Side-chain substitutions in a minibinder against a DUF5318 domain protein

Target, a DUF5318 domain-containing protein from Acidithrix: MERQSKIDISGVNERTVDFVLARRALLRAFGRGEVLKTEICDAQPELMRAALNLGKPKSSICPICRDTKLVSVYFAFGPKLPAHGRCLNSESEIDSILSRHIDAKVYEVEVCLNCKWNHLDRLLAPFVFGEESA

Starting binder, 85 residues: EIKVKVKEKDGRIIINIKLPDGSKVRIEFDKKKYKGFPFSNRLYFYFFQVKEKNYALLLFRSKKYFFIEIVSDDESSFFKIEKEQ

Predicted structure:
């Protein structure tokens, strides 16, 4: 039985999509030497700045360096948003984006401030086109 | 089950997907034109819809492998595909 988590933002019932299988497989491949640390600990400078300034602490520890708690960073992308995405700093801003920008998508990224591990954890899918999501 | 084939040639990544109902989806990423996610050099994302069902595809490239997860409302599929030399 498979579950997708839902985020209820401002009365909008959102479906989320997570990429847990890819995360597990990538970490397994790293442990086997099939993927290099430099290939997965490659957070770009813009992502590192966002994580440092706006990151939300997670309870989980970096799976690579195993010493630092991860942070979550949220980016909004969409037709009327900057091409490089808009980094969000609160749940109210996430709610605002998803309510105002029907085609916007919000991405939850985990980042290690120590080793630059990063992974796209979830897509917070917005309500669709002119009607409430079922 | 979902079936996936991936080729990379001349700066293009081509993903061919066959869904369980026989529907086929072709996704092409052109590295020179793809302006997706600034938070990773090797991450590619594509959202698509077939017969009103929504799918999200995540591709992670490494030197040797393509790692692909395809997620919908009720299922996830994962593929680790070794690159051709």
């Amino acid at each position: 039985m498979e579950r997708q988590s839902k985020i209820d933002i401002s009365g909008v019932n959102e479906r989320t999509v997570d990429f847990v299988l890819a995360r597990r497989a990538l970490l397994r491949a790293f442990g086997r030497g099939e993927v290099l640390k430099t290939e997965i600990c490659d957070a770009q400078p813009e992502l590192m700045r966002a994580a440092l300034n706006l990151g939300k602490p997670k309870s989980s520890i970096c799976p690579i360096c195993r010493d630092t708690k991860l942070v979550s960073v949220y980016f909004a992308f969409g037709p009327k948003l900057p091409a490089h995405g808009r980094c969000l700093n609160s749940e109210s801003e996430i709610d605002s984006i998803l309510s105002r920008h029907i085609d916007a998508k919000v991405y939850e990224v985990e980042v290690c401030l120590n080793c630059k591990w990063n992974h796209l954890d979830r897509l917070l899918a917005p309500f669709v086109f002119g009607e409430e999501s079922a | 089950e979902i079936k996936v084939k991936v080729k990379e040639k001349d700066g293009r990544i081509i993903i061919n997907i066959k869904l369980p109902d026989g529907s086929k989806v072709r996704i092409e990423f052109d590295k020179k034109k793809y302006k997706g996610f600034p938070f990773s050099n090797r991450l590619y994302f594509y959202f698509f819809q077939v017969k009103e069902k929504n799918y999200a595809l995540l591709l992670f490239r490494s030197k040797k492998y393509f790692f692909i997860e395809i997620v919908s409302d009720d299922e996830s599929s994962f593929f680790k595909i070794e690159k051709e030399q």

The site combines a helical region of the target, including Leu21, Ala22, Ala25 and Leu26, with strand residues such as Phe75, Tyr107 and Leu120. Loops contribute Phe19 and several acidic side chains. The binder meets this surface with its strands and their connecting loops. All structures and effects described here are computed predictions, unverified by experiment. Each candidate carries one substitution in the binder and is compared with the working design, the best obtained up to that point.

The first candidate has glycine in place of Phe39, a loop residue resting on target Leu47 and Phe75. Should it be adopted, the target is predicted to be held far more tightly, and this becomes the working design. Gly39 forms a backbone-to-backbone hydrogen bond with target Gln44, while binder Phe37 takes over the contacts with Leu47 and Phe75. Removing one ring probably lets the loop settle closer, with its neighbor filling the vacancy.

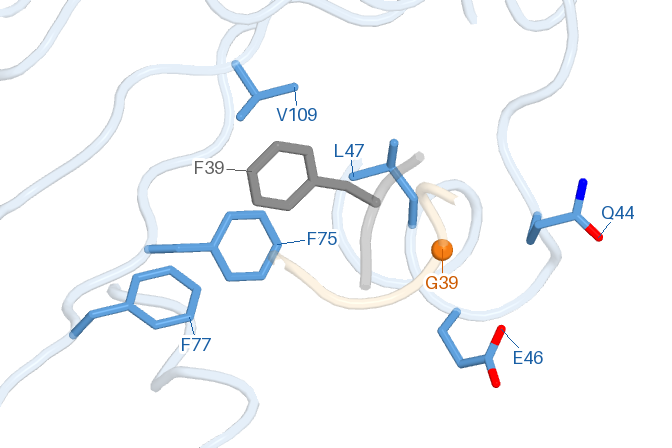
Glycine in place of Phe39 near target Gln44, Leu47 and Phe75, with the old side chain gray, the new residue orange and target residues blue. In every panel, a dashed line is a polar contact in that particular model; the discussion ignores those that don't recur across predictions.

Next comes glutamate in place of Phe37, which now touches target Leu47, Phe75, Phe77 and Val109. This is predicted to reduce affinity greatly. The model cannot place the binder with confidence, so new contacts are unknown, but burying a charge in so hydrophobic a patch is likely to be costly.

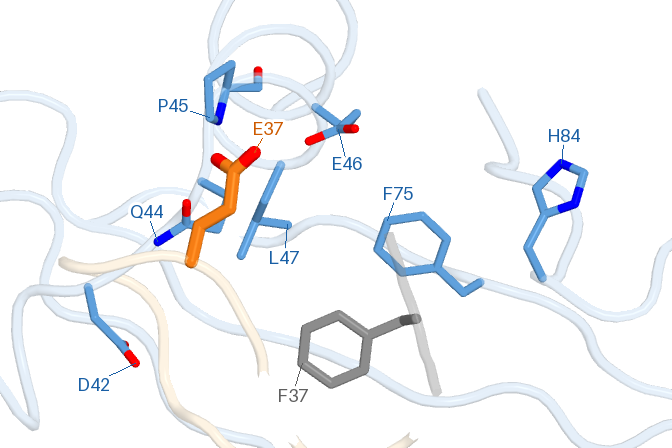
Glutamate in place of Phe37, overlaid on the earlier pose, near target Leu47, Phe75 and His84.

Threonine in place of Asp73 alters a loop residue lying against target Phe129. Predicted affinity moves sharply downward. Thr73 touches target Phe127 instead, and binder Asn54 loses its hydrogen bond to the target's Val128 backbone. Disturbance of the target's tail may contribute, though the contacts do not establish a cause.

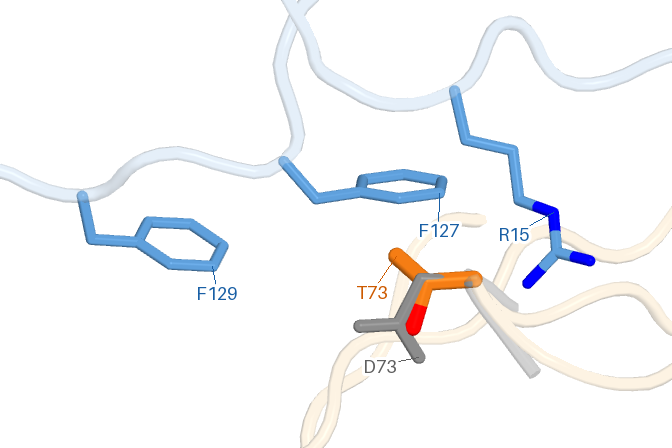
Threonine in place of Asp73, with target Arg15, Phe127 and Phe129.

Alanine in place of Val71 shortens a strand residue that contacts target Val17 and Phe19. Modelled affinity improves, and the substitution joins Gly39 in the working design. Ala71 touches only Val17, suggesting that a small side chain fits better beside this target loop. Binder Asn54 loses its bond to target Val128 here too, so that bond appears dispensable.

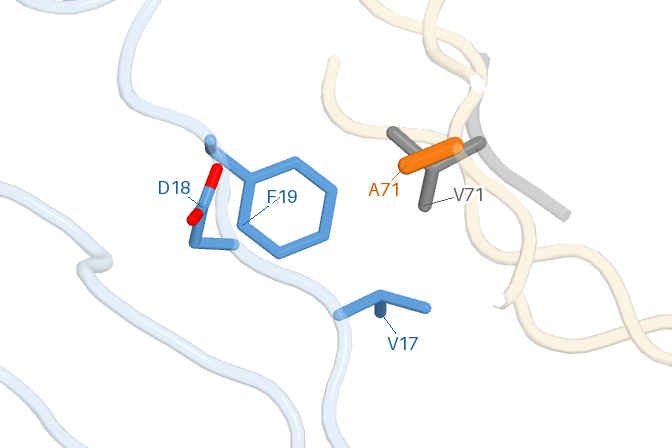
Alanine in place of Val71, with target Val17, Asp18 and Phe19.

Proline in place of Asn41 changes a loop residue that only grazes target Gln44. The candidate is predicted to be a much poorer binder. Pro41 contacts target Asp42 and Gln44, but binder Phe37 slips off target Leu47 toward Phe77, Tyr107 and Leu120. Proline's restricted backbone may force the loop into a less favorable shape.

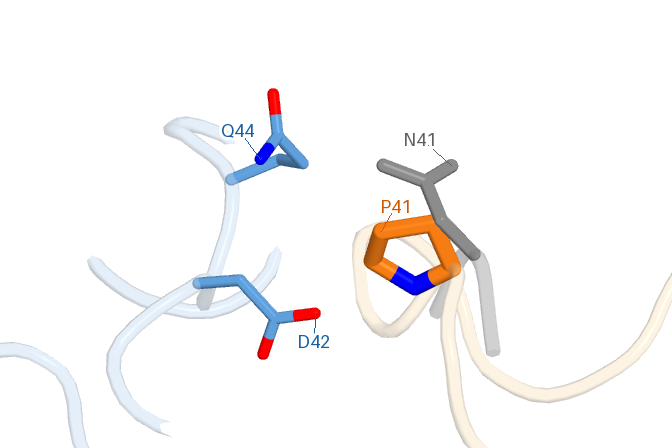
Proline in place of Asn41, with target Asp42 and Gln44.

Leucine in place of Ala56 enlarges a strand residue that sits on target Phe19. The model classifies it as strongly affinity-reducing. Leu56 additionally reaches target Tyr107 and Leu123, yet binder Leu43 and Phe45 lose target Leu120, and binder Phe37 loses target Leu47. The added bulk probably wedges neighboring side chains out of position.

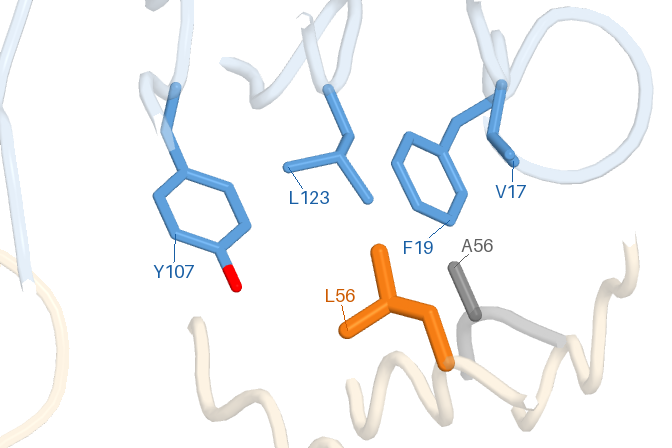
Leucine in place of Ala56, with target Phe19, Tyr107 and Leu123.

Threonine in place of Ser62 adds a methyl group to a loop residue in faint contact with target Val35 and Glu39. Were it adopted, the target would be expected to be held more weakly. Thr62 settles against Val35, but binder Phe60 loses target Ile40 and binder Arg42 rearranges, suggesting that the methyl crowds this region.

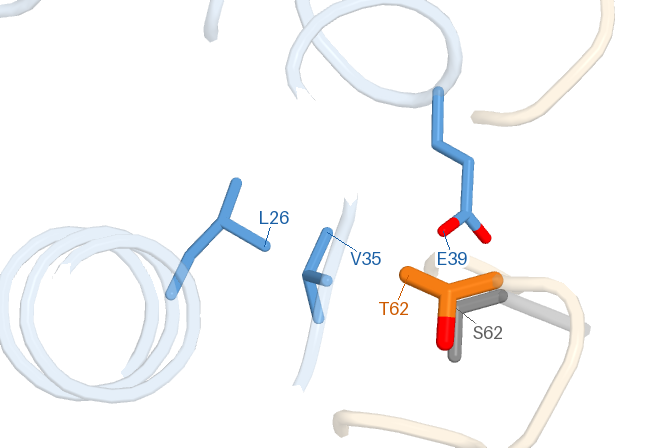
Threonine in place of Ser62, with target Leu26, Val35 and Glu39.

Isoleucine in place of Ser72 affects a strand residue that just brushes target Val17. It is predicted to reduce affinity substantially. Ile72 finds no stable partner on the target, and binder Leu43 and Phe45 lose target Leu120. The effect seems indirect, perhaps acting through the shape of the binder's sheet.

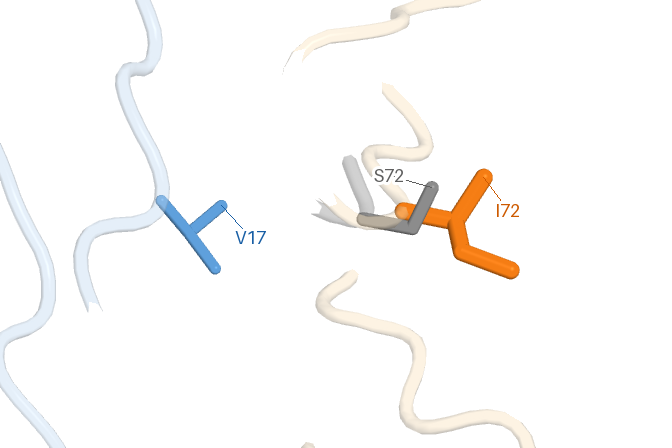
Isoleucine in place of Ser72, with target Val17.

The next candidate has glutamate in place of Ala71, whose only target contact is Val17. Computed affinity moves downward. Glu71 also touches target Phe19, as valine did, and both do worse than alanine, consistent with limited room. The negative charge of nearby target Asp18 may add a penalty.

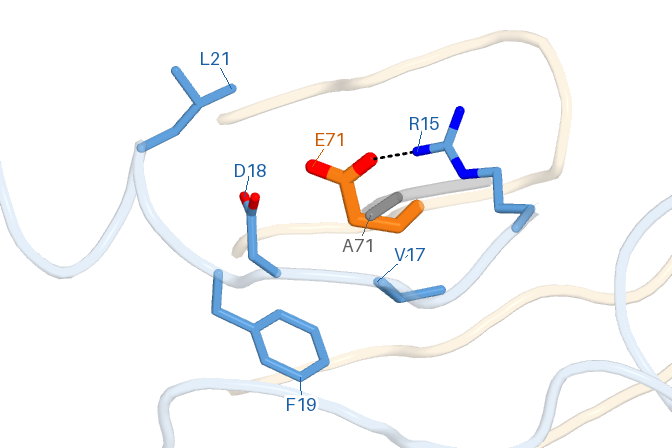
Glutamate in place of Ala71, with target Val17, Asp18 and Phe19.

Methionine in place of Phe37 exchanges the ring now lying on target Leu47, Phe75 and Val109 for a flexible chain. Predicted affinity is diminished. Met37 retains only Val109 of these partners. Taken with the larger loss for glutamate, this suggests that the patch needs both hydrophobicity and the breadth of a ring.

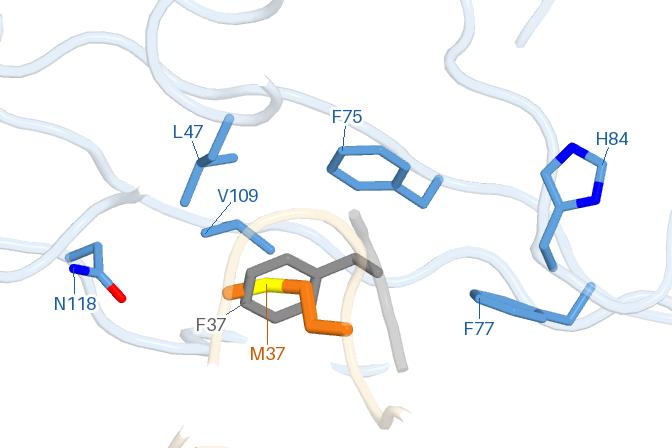
Methionine in place of Phe37, with target Leu47, Phe75 and Val109.

Methionine in place of Phe78 makes the same exchange on a strand facing target Leu21, Ala22 and Ala25. It is predicted to leave binding essentially unchanged, and the working design keeps phenylalanine. Met78 maintains all of these contacts, so this helical surface apparently does not require an aromatic partner.

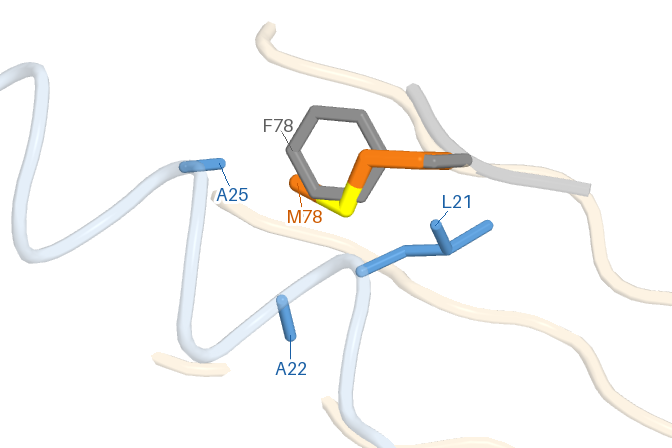
Methionine in place of Phe78, with target Leu21, Ala22 and Ala25.

Tryptophan in place of Lys35 alters a loop residue touching target Ala83. The prediction classes it as affinity-reducing. Trp35 makes no lasting contact with the target, possibly because its rigid ring cannot follow the path of the slender lysine chain.

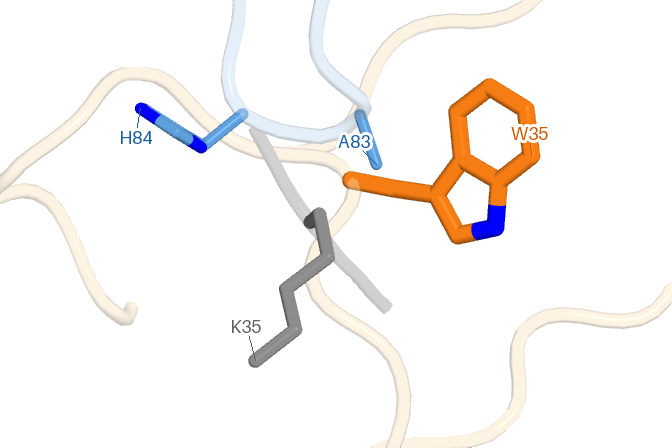
Tryptophan in place of Lys35, with target Ala83 and His84.

Tryptophan in place of Phe60 enlarges a strand residue seated on target Leu26 and Ile40. With it, the target is predicted to be held far more weakly. Trp60 keeps Leu26 and hydrogen-bonds to the backbone of target Glu39, but loses Ile40, and the binder shifts on the target. The larger ring probably does not fit, and the new bond fails to compensate.

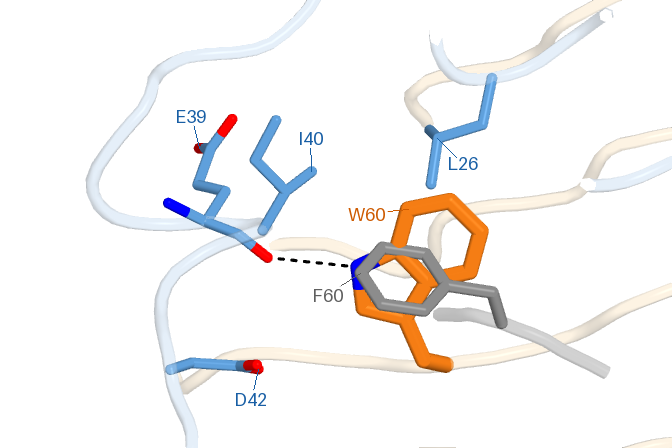
Tryptophan in place of Phe60, with target Leu26, Glu39 and Ile40.

Leucine in place of Phe47 removes a ring from a strand position contacting target Lys105 and Leu123. This is expected to lower affinity greatly. The leucine keeps Lys105 but trades Leu123 for target Phe127, while binder Phe37 loses target Leu47 and Phe75. The ring's reach may help keep the whole sheet seated.

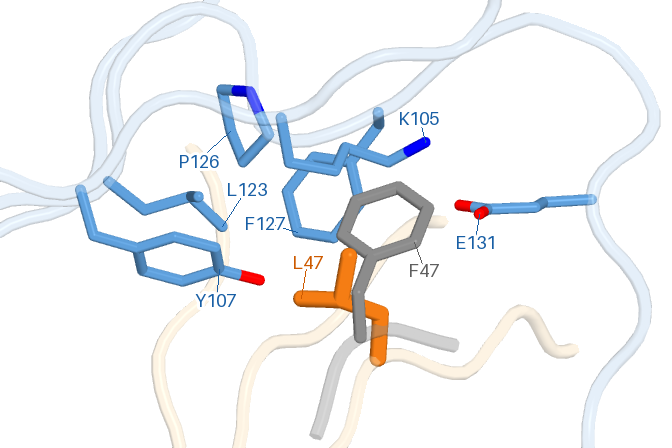
Leucine in place of Phe47, with target Lys105, Leu123 and Phe127.

Glutamine in place of Phe67 puts a polar group where the strand covers target Ala25, Leu26, Ala29 and Val35. Modelled affinity falls steeply. Gln67 hydrogen-bonds to the backbone of target Ala22 but gives up the ring's contacts. One bond is probably poor compensation for uncovering a broad nonpolar surface.

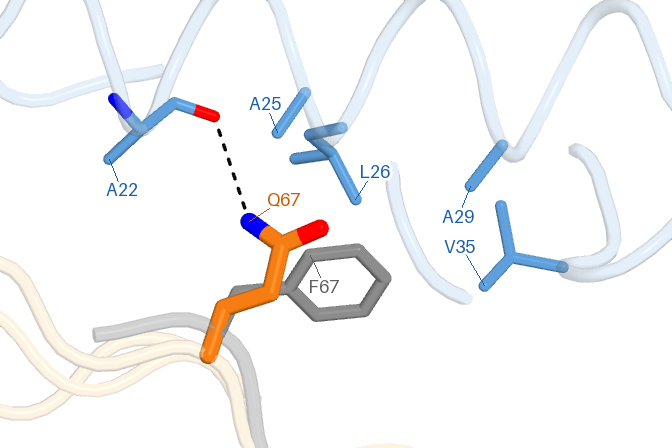
Glutamine in place of Phe67, with target Ala22, Ala25, Leu26, Ala29 and Val35.

Valine in place of Leu57 shortens a strand residue in marginal contact with target Phe19. Predicted affinity is greatly diminished. Val57 is equally marginal, and binder Ala71 loses target Val17. These small changes do not explain the result, which may instead reflect packing within the binder.

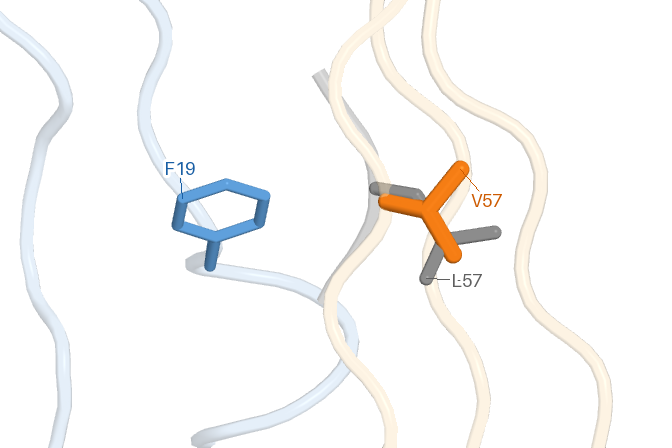
Valine in place of Leu57, with target Phe19.

Isoleucine in place of Phe45 changes a strand residue lying on target Phe77, Tyr107 and Leu120. The candidate is predicted to bind about as well as the working design and is not carried forward. Ile45 keeps Tyr107 and Leu120, while binder Pro38 picks up target Phe77, which may offset the smaller side chain.

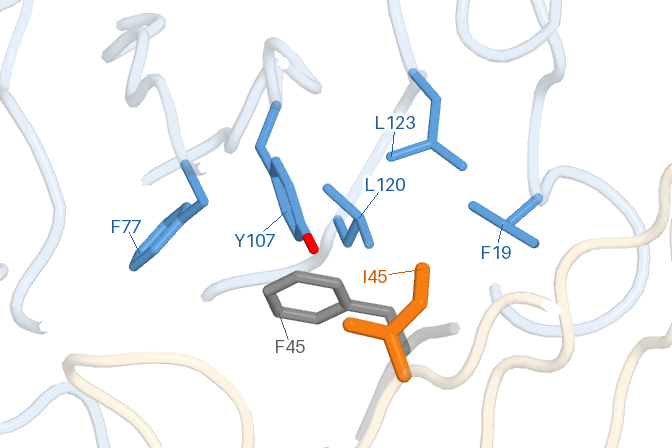
Isoleucine in place of Phe45, with target Phe77, Tyr107 and Leu120.

Isoleucine in place of Phe78 brings a branched side chain to target Leu21, Ala22 and Ala25, the ring's partners. The model classes it as strongly affinity-reducing. Ile78 touches the same residues, but binder Leu43 loses target Leu120 and binder Ala71 loses target Val17. Since methionine is tolerated, the difficulty may be branching next to the backbone.

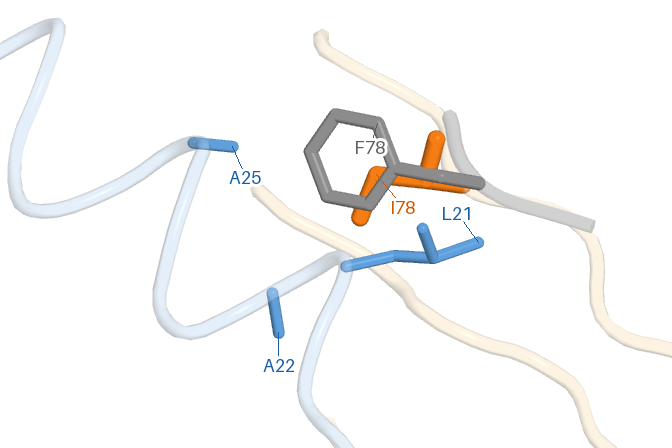
Isoleucine in place of Phe78, with target Leu21, Ala22 and Ala25.

Tryptophan in place of Phe45 enlarges the ring that meets target Phe77, Tyr107 and Leu120. Were it adopted, the predicted hold on the target would be far weaker. Trp45 has the same partners, so contacts alone give no explanation. Because the smaller isoleucine is tolerated, excess size is a plausible cause.

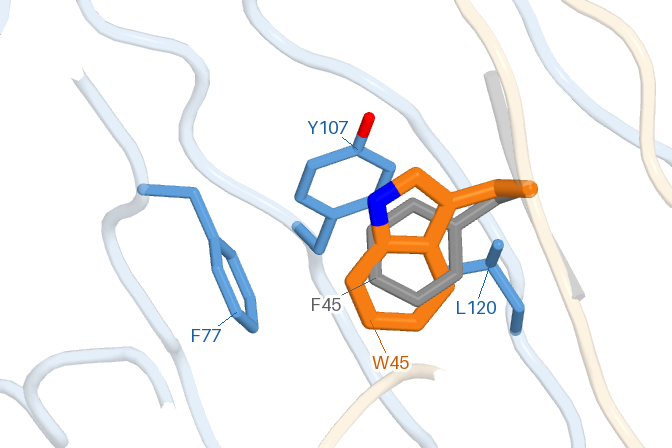
Tryptophan in place of Phe45, with target Phe77, Tyr107 and Leu120.

The best design overall has glycine in place of Phe39 and alanine in place of Val71. Its interface is modelled with confidence, and its predicted affinity is far above that of the starting binder.

Final binder: EIKVKVKEKDGRIIINIKLPDGSKVRIEFDKKKYKGFPGSNRLYFYFFQVKEKNYALLLFRSKKYFFIEIASDDESSFFKIEKEQ

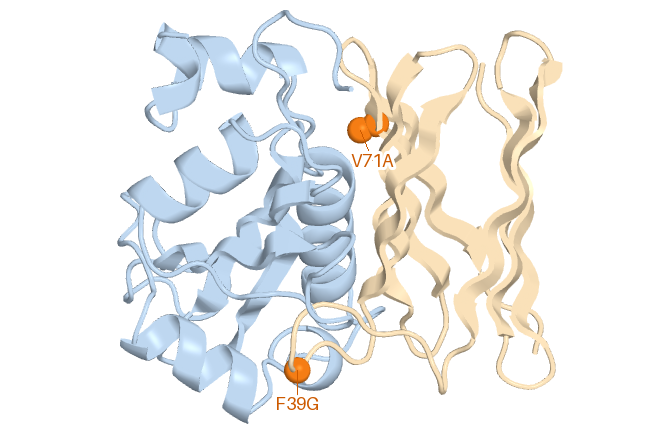
The whole final complex, with the target pale blue, the binder pale orange and the substituted positions shown as orange spheres.

For this target, the predictions favor closely fitted hydrophobic side chains on both the helical and strand surfaces. Phenylalanine is preferred at binder position 37 against target Leu47, Phe75 and Val109, at 47 against target Lys105 and Leu123, at 60 against target Leu26 and Ile40, and at 67 across target Ala25, Leu26, Ala29 and Val35. Binder position 45 accepts phenylalanine or isoleucine against target Tyr107 and Leu120, and position 78 accepts phenylalanine or methionine beside target Leu21, Ala22 and Ala25. Small residues are favored elsewhere: glycine at binder position 39, and alanine at 56 and 71, near target Phe19 and Val17.

The predictions disfavor polar replacements for the binder's rings at 37 and 67, tryptophan at 35, 45 or 60, isoleucine at 78 and proline at 41. They also favor keeping binder Leu57, Ser62, Ser72 and Asp73, despite their limited contact with the target. Throughout, an added contact or hydrogen bond appears to be worth little if it unseats the surrounding packing.